Mutating a minibinder against a DUF177 domain-containing protein

The target is a DUF177 domain-containing protein from Terrabacteria group bacterium ANGP1.

Target sequence: MRVNIGPLLADRGAIRTVAYSEWVEPPAEDATLLQPVMGELVLAGTGRSVCLTGRLRTRLSLDCGACLAGYEHPLEFAVAEEFRRAAPFSAAGAGGERELDSDDFVVPVGPDDTFDLTEVVRQHLVLALPIAPRCREDCRGLCATCGADLNLGSCACAGRPADARRRLGAPGPAVRPGRRLTKKE

Starting binder: QEEIERALRQFKKVFKRIKAYARRRYGKGNPQAYRTLRRLFKKYFKKILARFPNERLEREFRRFMRQ

Backbone model:
């Protein structure tokens, strides 16, 4: 979805509200959207730039970092960007300093005065992804020895450690065929 | 300090995630990919500094961005 901000660039104090609702491409290979990214965004002219602000929400399917189970993660995140017409060729852009501490967060827009709002939303969604996703706060994860899901309350290895204690037929799905069984510690 | 070490490990994970995103969207070697990577990572870091102001984190971020 592209947005034309030309009128907002010309009119200081102008405000535009966008009711956003889109299916966007997943922010990572292991993240899936379960609903559109939705919310309200505001574009405000400041004289020579346009500020985009707002909050968006969605629901993701993620893999828990502890037990590796797929789970549903509600996500709410802020969007903030500033847009300005790209300067024509200038001395500052002609090989000026490129320091790490340059805080130019302004996004240049081309001569058509448009930007790709879908792309901006995707970028903020990437920033909003949890670093260590967890299906619940008290997730116990997997047994480092046998890979059993410790949230299910049973693991032969918990009694420590004998081959005879690693018995098939333990109650529950501590070791089930057909599940994602990971031997990673 | 353990908090600083955890933040540094998280920076590395976030950097890899943003890099993978930028490569997927713009292709390897595209100047737009580098600009997007730098901008997004700076935005992430500013959020962290707003919550946890720390001079060592600033130095390590600058060192990391020089790569």
């Amino acid at each position: 979805m592209r947005v034309n901000i030309g009128p907002l660039l010309a009119d200081r104090g102008a405000i535009r509200t966008v009711a956003y609702s889109e299916w966007v491409e997943p922010p990572a290979e292991d993240a899936t959207l379960l609903q559109p990214v939705m919310g309200e965004l505001v574009l405000a002219g400041t004289g020579r730039s346009v500020c985009l602000t707002g909050r968006l929400r969605t629901r993701l399917s993620l893999d828990c970092g502890a037990c590796l189970a797929g789970y549903e993660h509600p996500l709410e995140f802020a969007v903030a960007e500033e847009f300005r017409r790209a300067a024509p060729f200038s001395a500052a852009g002609a090989g000026g300093e490129r320091e790490l501490d340059s805080d130019d967060f302004v996004v240049p827009v081309g001569p058509d005065d448009t930007f790709d709002l879908t792309e901006v939303v995707r970028q903020h969604l990437v920033l909003a992804l949890p670093i260590a996703p967890r299906c619940r706060e008290d997730c116990r994860g997997l047994c480092a020895t046998c890979g059993a899901d410790l949230n299910l309350g049973s693991c032969a290895c918990a009694g420590r450690p004998a081959d005879a204690r690693r018995r098939l037929g333990a109650p529950g799905p501590a070791v089930r065929p057909g599940r994602r069984l990971t031997k990673k510690e | 300090q353990e908090e600083i070490e955890r933040a540094l490990r998280q920076f590395k994970k976030v950097f890899k995630r943003i890099k993978a995103y930028a490569r997927r969207r713009y292709g390897k070697g595209n100047p737009q990919a580098y600009r997007t990577l730098r901008r997004l990572f700076k935005k992430y870091f500013k959020k962290i500094l707003a919550r946890f102001p720390n001079e060592r984190l600033e130095r390590e971020f600058r060192r990391f961005m020089r790569q």

All structures and binding outcomes here come from computed predictions, not from measurements.

Step 1. How do the binder mutations Y26->H in helix 1 and R38->E and K42->V in helix 2 compare with the starting design, the first reference?

Result: The variant comes out about level in the prediction and is not kept. H26 loses the tyrosine's hydrogen bond to target E119, V42 lies against target F105 as the lysine does, and position 38 has no lasting contact either way. Binder R39 also stops touching target V107, so these losses appear tolerable in combination.

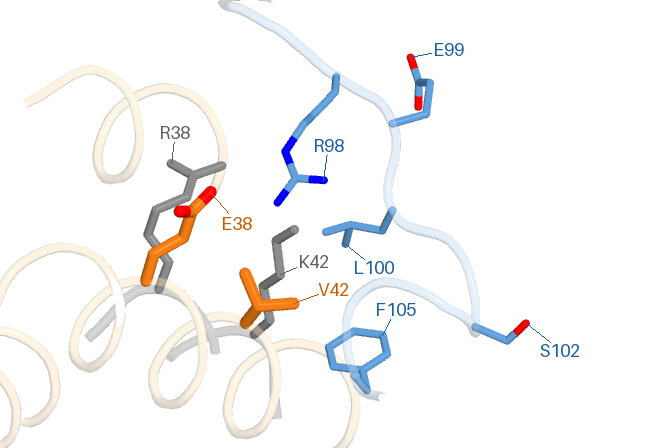
K42->V and R38->E, with old side chains in gray, new ones in orange, and target R98, E99, L100, S102 and F105 in blue. These views use one predicted model apiece and draw its polar contacts as dashes; the description keeps to bonds found in a majority of the models.

Step 2. What does R62->N in helix 3 do?

Result: Predicted binding is essentially unchanged, and the reference stays. Neither side chain holds a steady contact with the target, which probably explains why removing the charge matters little.

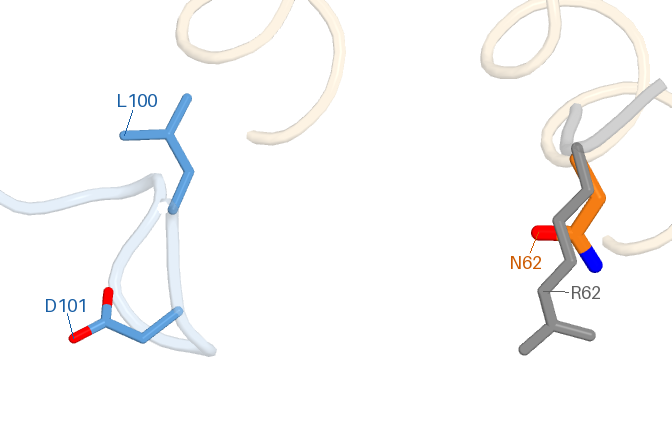
R62->N near target L100 and D101.

Step 3. What follows from K43->E in helix 2?

Result: This design is predicted to bind more weakly and is dropped. K43 forms a salt bridge with target E81, donates a hydrogen bond to the backbone of target A80, and rests against target F105 and L127. Glutamate keeps only the F105 packing and brings a negative charge close to E81, likely turning attraction into repulsion. New contacts elsewhere, from binder F61 to target L100 and binder R66 to target E97, do not make up the difference.

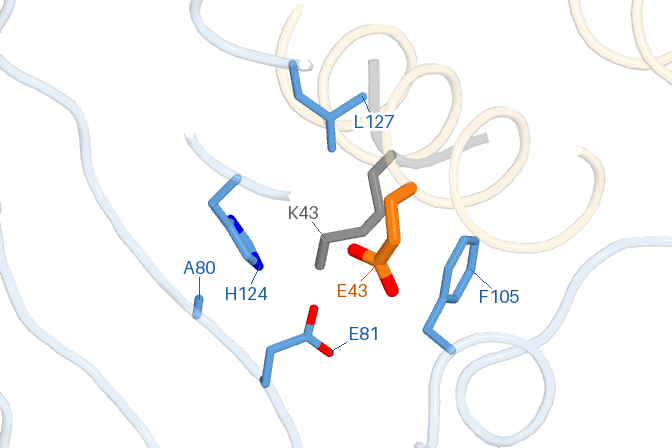
K43->E with target A80, E81, F105, H124 and L127.

Step 4. How does Y26->F in helix 1 fare?

Result: It comes out ahead in the prediction and becomes the reference. Removing the hydroxyl ends the hydrogen bond to target E119, and the ring only grazes target E119 and Q123. Together with step 1, this suggests that the bond is dispensable. A nonpolar ring may suit the site better, but the contacts alone do not explain the gain.

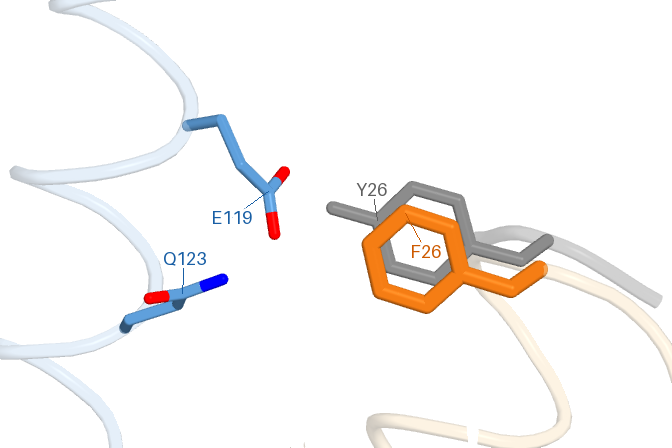
Y26->F beside target E119 and Q123.

Step 5. What is the effect of F41->L in helix 2?

Result: The prediction puts it on a par with the reference, so F41 stays. Neither residue makes steady contact with the target, and one hydrophobic side chain seems able to stand in for the other.

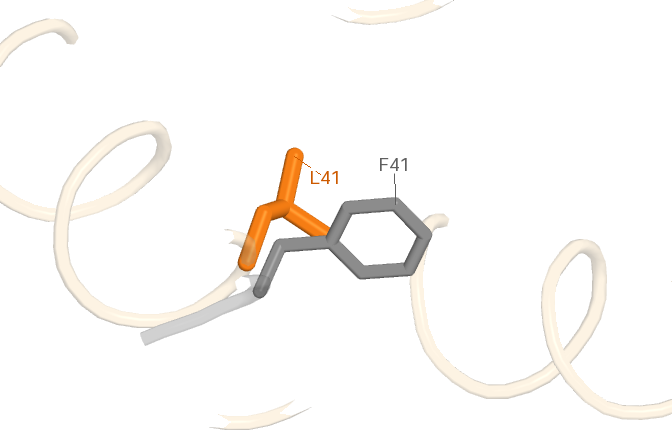
F41->L, with no target residue near enough to show.

Step 6. What happens with R24->K in helix 1 and L40->I in helix 2?

Result: The pair falls far behind in the prediction and is discarded. In the reference, R24 hydrogen-bonds to the backbone of target P26 and P27, while L40 sits against target Q123 and L127. The variant cannot be placed reliably on the target, so its contacts are unknown. Both swaps look conservative, yet lysine offers fewer hydrogen bond donors and isoleucine branches closer to the backbone. Either could be responsible.

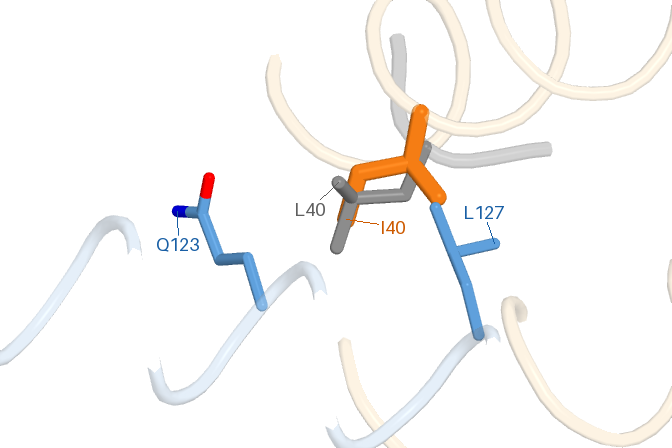
L40->I with target Q123 and L127.

Step 7. How does the binder respond to K13->I in helix 1 and L40->R in helix 2?

Result: It is expected to be a much weaker binder, and the reference holds. K13 normally touches target I131 and L40 meets target Q123 and L127, but the variant has no dependable bound arrangement. Putting a charge beside the hydrophobic L127 is a plausible cause. Step 6 also casts suspicion on position 40, although neither step changes it alone.

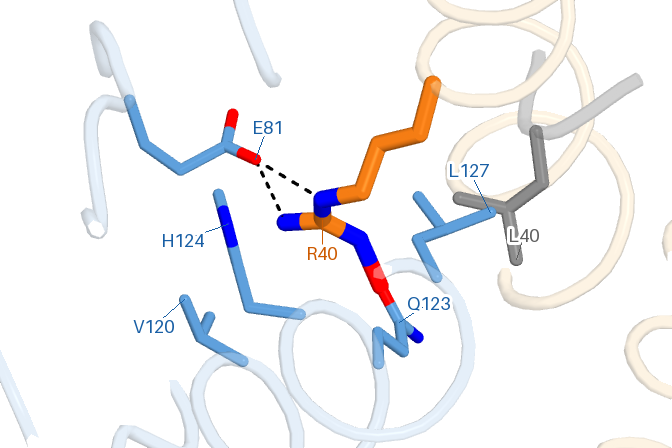
L40->R among target E81, V120, Q123, H124 and L127.

Step 8. Where do R6->P and R25->E, both in helix 1, leave the design?

Result: It is a far poorer predicted binder, so neither mutation is kept. In the reference, R6 has no regular target partner, while R25 forms a salt bridge with target E119 despite lying near target R122. How the variant would sit is uncertain. Glutamate could repel E119 and proline could disrupt the helix, and this step cannot separate the two effects.

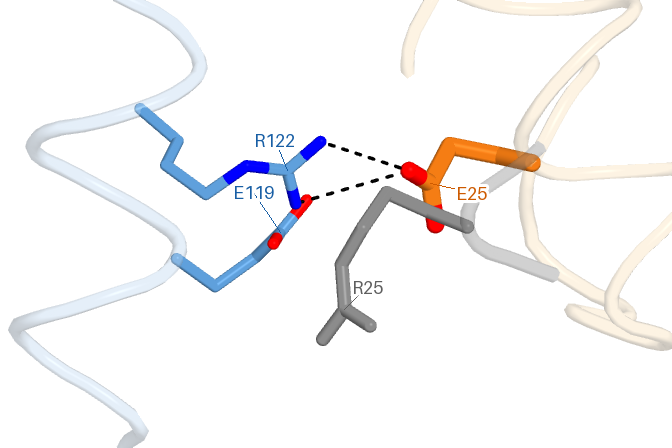
R25->E with target E119 and R122.

Step 9. What comes of K43->F and K46->Q in helix 2?

Result: The variant comes out behind in the prediction and is set aside. Q46 retains the lysine's packing against target F105. F43 touches target E81, F105 and L127 but can form neither the salt bridge to E81 nor the hydrogen bond to target A80. Losing those polar contacts is the likelier cause, in line with step 3, though Q46 may contribute.

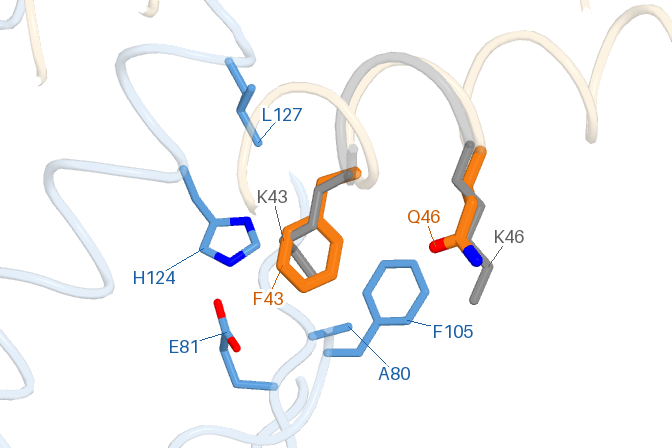
K43->F and K46->Q with target A80, E81, F105, H124 and L127.

Step 10. How do K47->R and L49->E in helix 2 compare with the reference?

Result: This design is predicted to bind more tightly, and both mutations carry forward. Position 47 just brushes target L127 before and after, and position 49 makes no lasting contact in either form. The contacts leave the gain unexplained, and neither mutation can be credited alone.

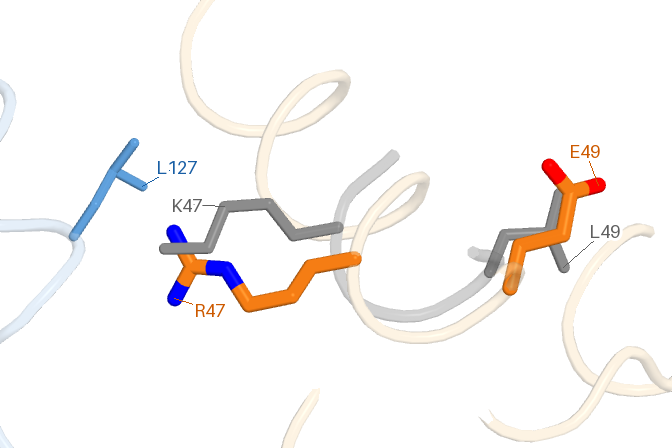
K47->R and L49->E, shown with target L127.

Step 11. What do R17->H and R25->M in helix 1 bring?

Result: Predicted binding is much weaker, and the reference is retained. R17 lies along target V126 and L129 and hydrogen-bonds to the backbone of target L129 and P130. Binder R25 forms salt bridges with target E25 and E119. The variant yields no trustworthy placement to compare. Histidine may be too short to reach that backbone, and methionine cannot form salt bridges, so either mutation could hurt.

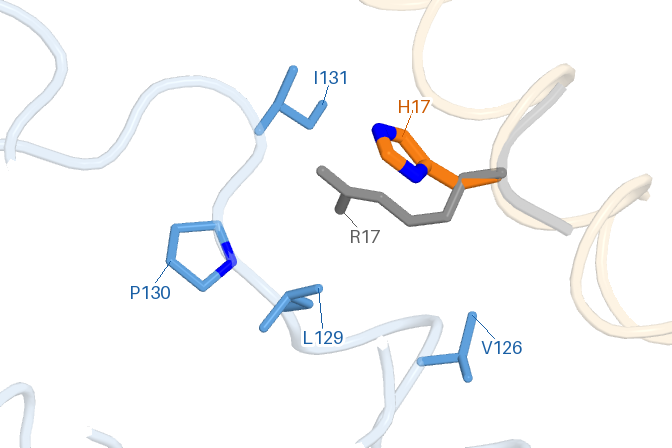
R17->H, overlaid on the reference pose, with target V126, L129, P130 and I131.

Step 12. How does K43->R in helix 2 turn out?

Result: It makes a poorer predicted binder, so K43 stays. Arginine preserves the hydrogen bond to target A80, the salt bridge to target E81 and the packing against target F105 and L127, but loses the contact that lysine has with target H124 in this reference. Positive charge alone appears insufficient, and the slimmer lysine may simply fit better.

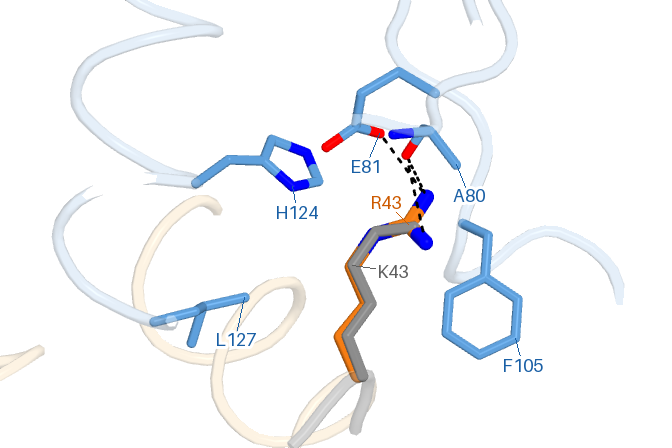
K43->R with target A80, E81, F105, H124 and L127.

Step 13. What is the effect of Q10->E in helix 1 with K42->R in helix 2?

Result: The variant is expected to be a stronger binder and becomes the reference. E10 rests on target I131 just as glutamine does. R42 still lies against target D104 and F105, although it lacks the lysine's salt bridge to D104 in this model. These contacts reveal neither why the pair helps nor which mutation matters.

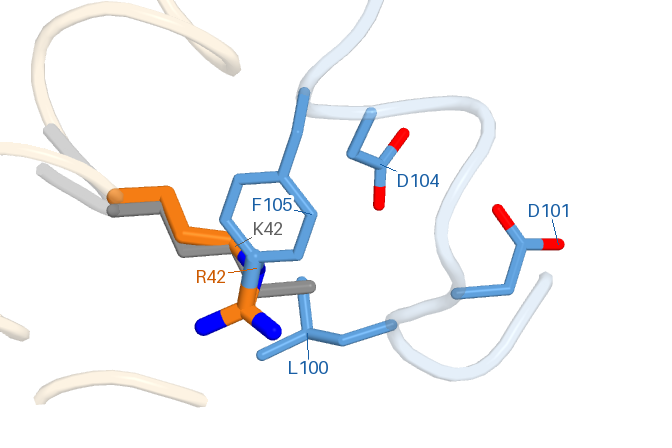
K42->R near target L100, D101, D104 and F105.

Step 14. What happens when R25->Q in helix 1 accompanies F41->L in helix 2?

Result: The design is predicted to bind more weakly and is not kept. Q25 makes a hydrogen bond to target E119 in place of a salt bridge, and position 41 still has no steady target contact. Since F41->L alone changes little in step 5, on an earlier reference, the lost charge at position 25 is the likelier cause.

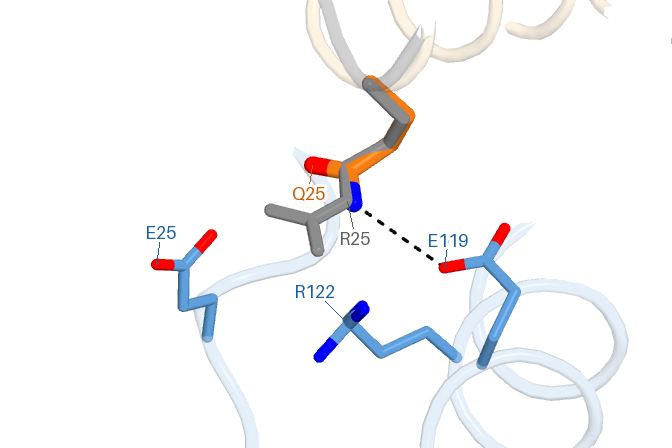
R25->Q with target E25, E119 and R122.

Step 15. How do Q1->N in the N-terminal loop, K13->M in helix 1 and F45->Y in helix 2 fare together?

Result: They give a better predicted binder, and all three are kept. Positions 1 and 45 have no steady target contact before or after, while M13 touches target I131 as the lysine does. Uncharged methionine may suit that hydrophobic neighbor better, but its contribution is not isolated.

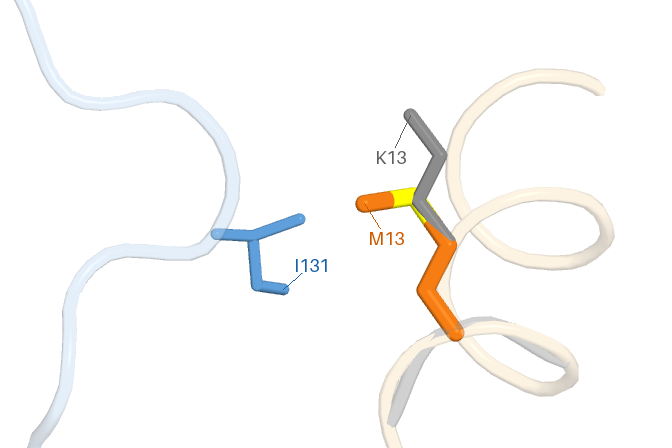
K13->M beside target I131.

The best design is the one from step 15, which comes out far ahead of the start in the prediction and has a confidently modelled interface. It carries Q1->N, Q10->E, K13->M, Y26->F, K42->R, F45->Y, K47->R and L49->E.

Final binder: NEEIERALREFKMVFKRIKAYARRRFGKGNPQAYRTLRRLFRKYYKRIEARFPNERLEREFRRFMRQ

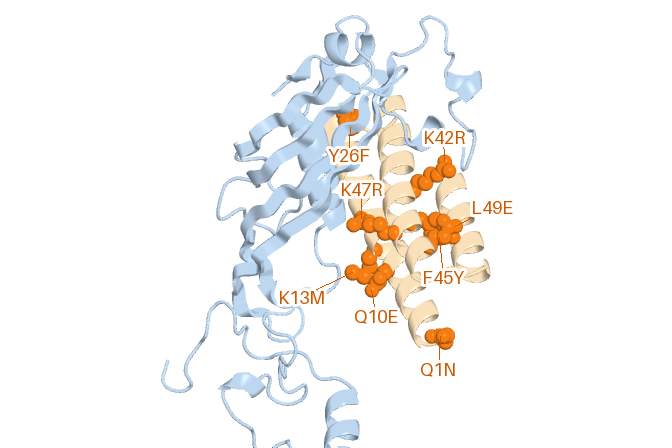
The whole final complex, with the target in pale blue, the binder in pale orange and side chains that differ from the start as orange spheres.

Against this target, the predictions favor two helices that cover hydrophobic side chains and place positive charges at the acidic residues nearby. On binder helix 1, E10, M13 and V14 gather around target I131, and I18 meets target L127. The long R17 reaches the backbone of target L129 and P130. Target E119 is met by a hydrogen bond from Y21, a positive charge at R25 and a nonpolar ring at F26.

On binder helix 2, the predictions favor leucine at position 40, against target Q123 and L127, and specifically lysine at position 43, which joins R39 in pairing with target E81. In the final model, binder R39, R42 and K46 cover target F105, R38 and R42 form salt bridges with target D104, and R47 hydrogen-bonds to the backbone of target L127.

The clearest thing to avoid is replacing binder K43, even with arginine. With less certainty, because the mutations come in pairs, the predictions also argue against removing the charge at R25, shortening R17, reshaping or charging L40, and putting proline in helix 1.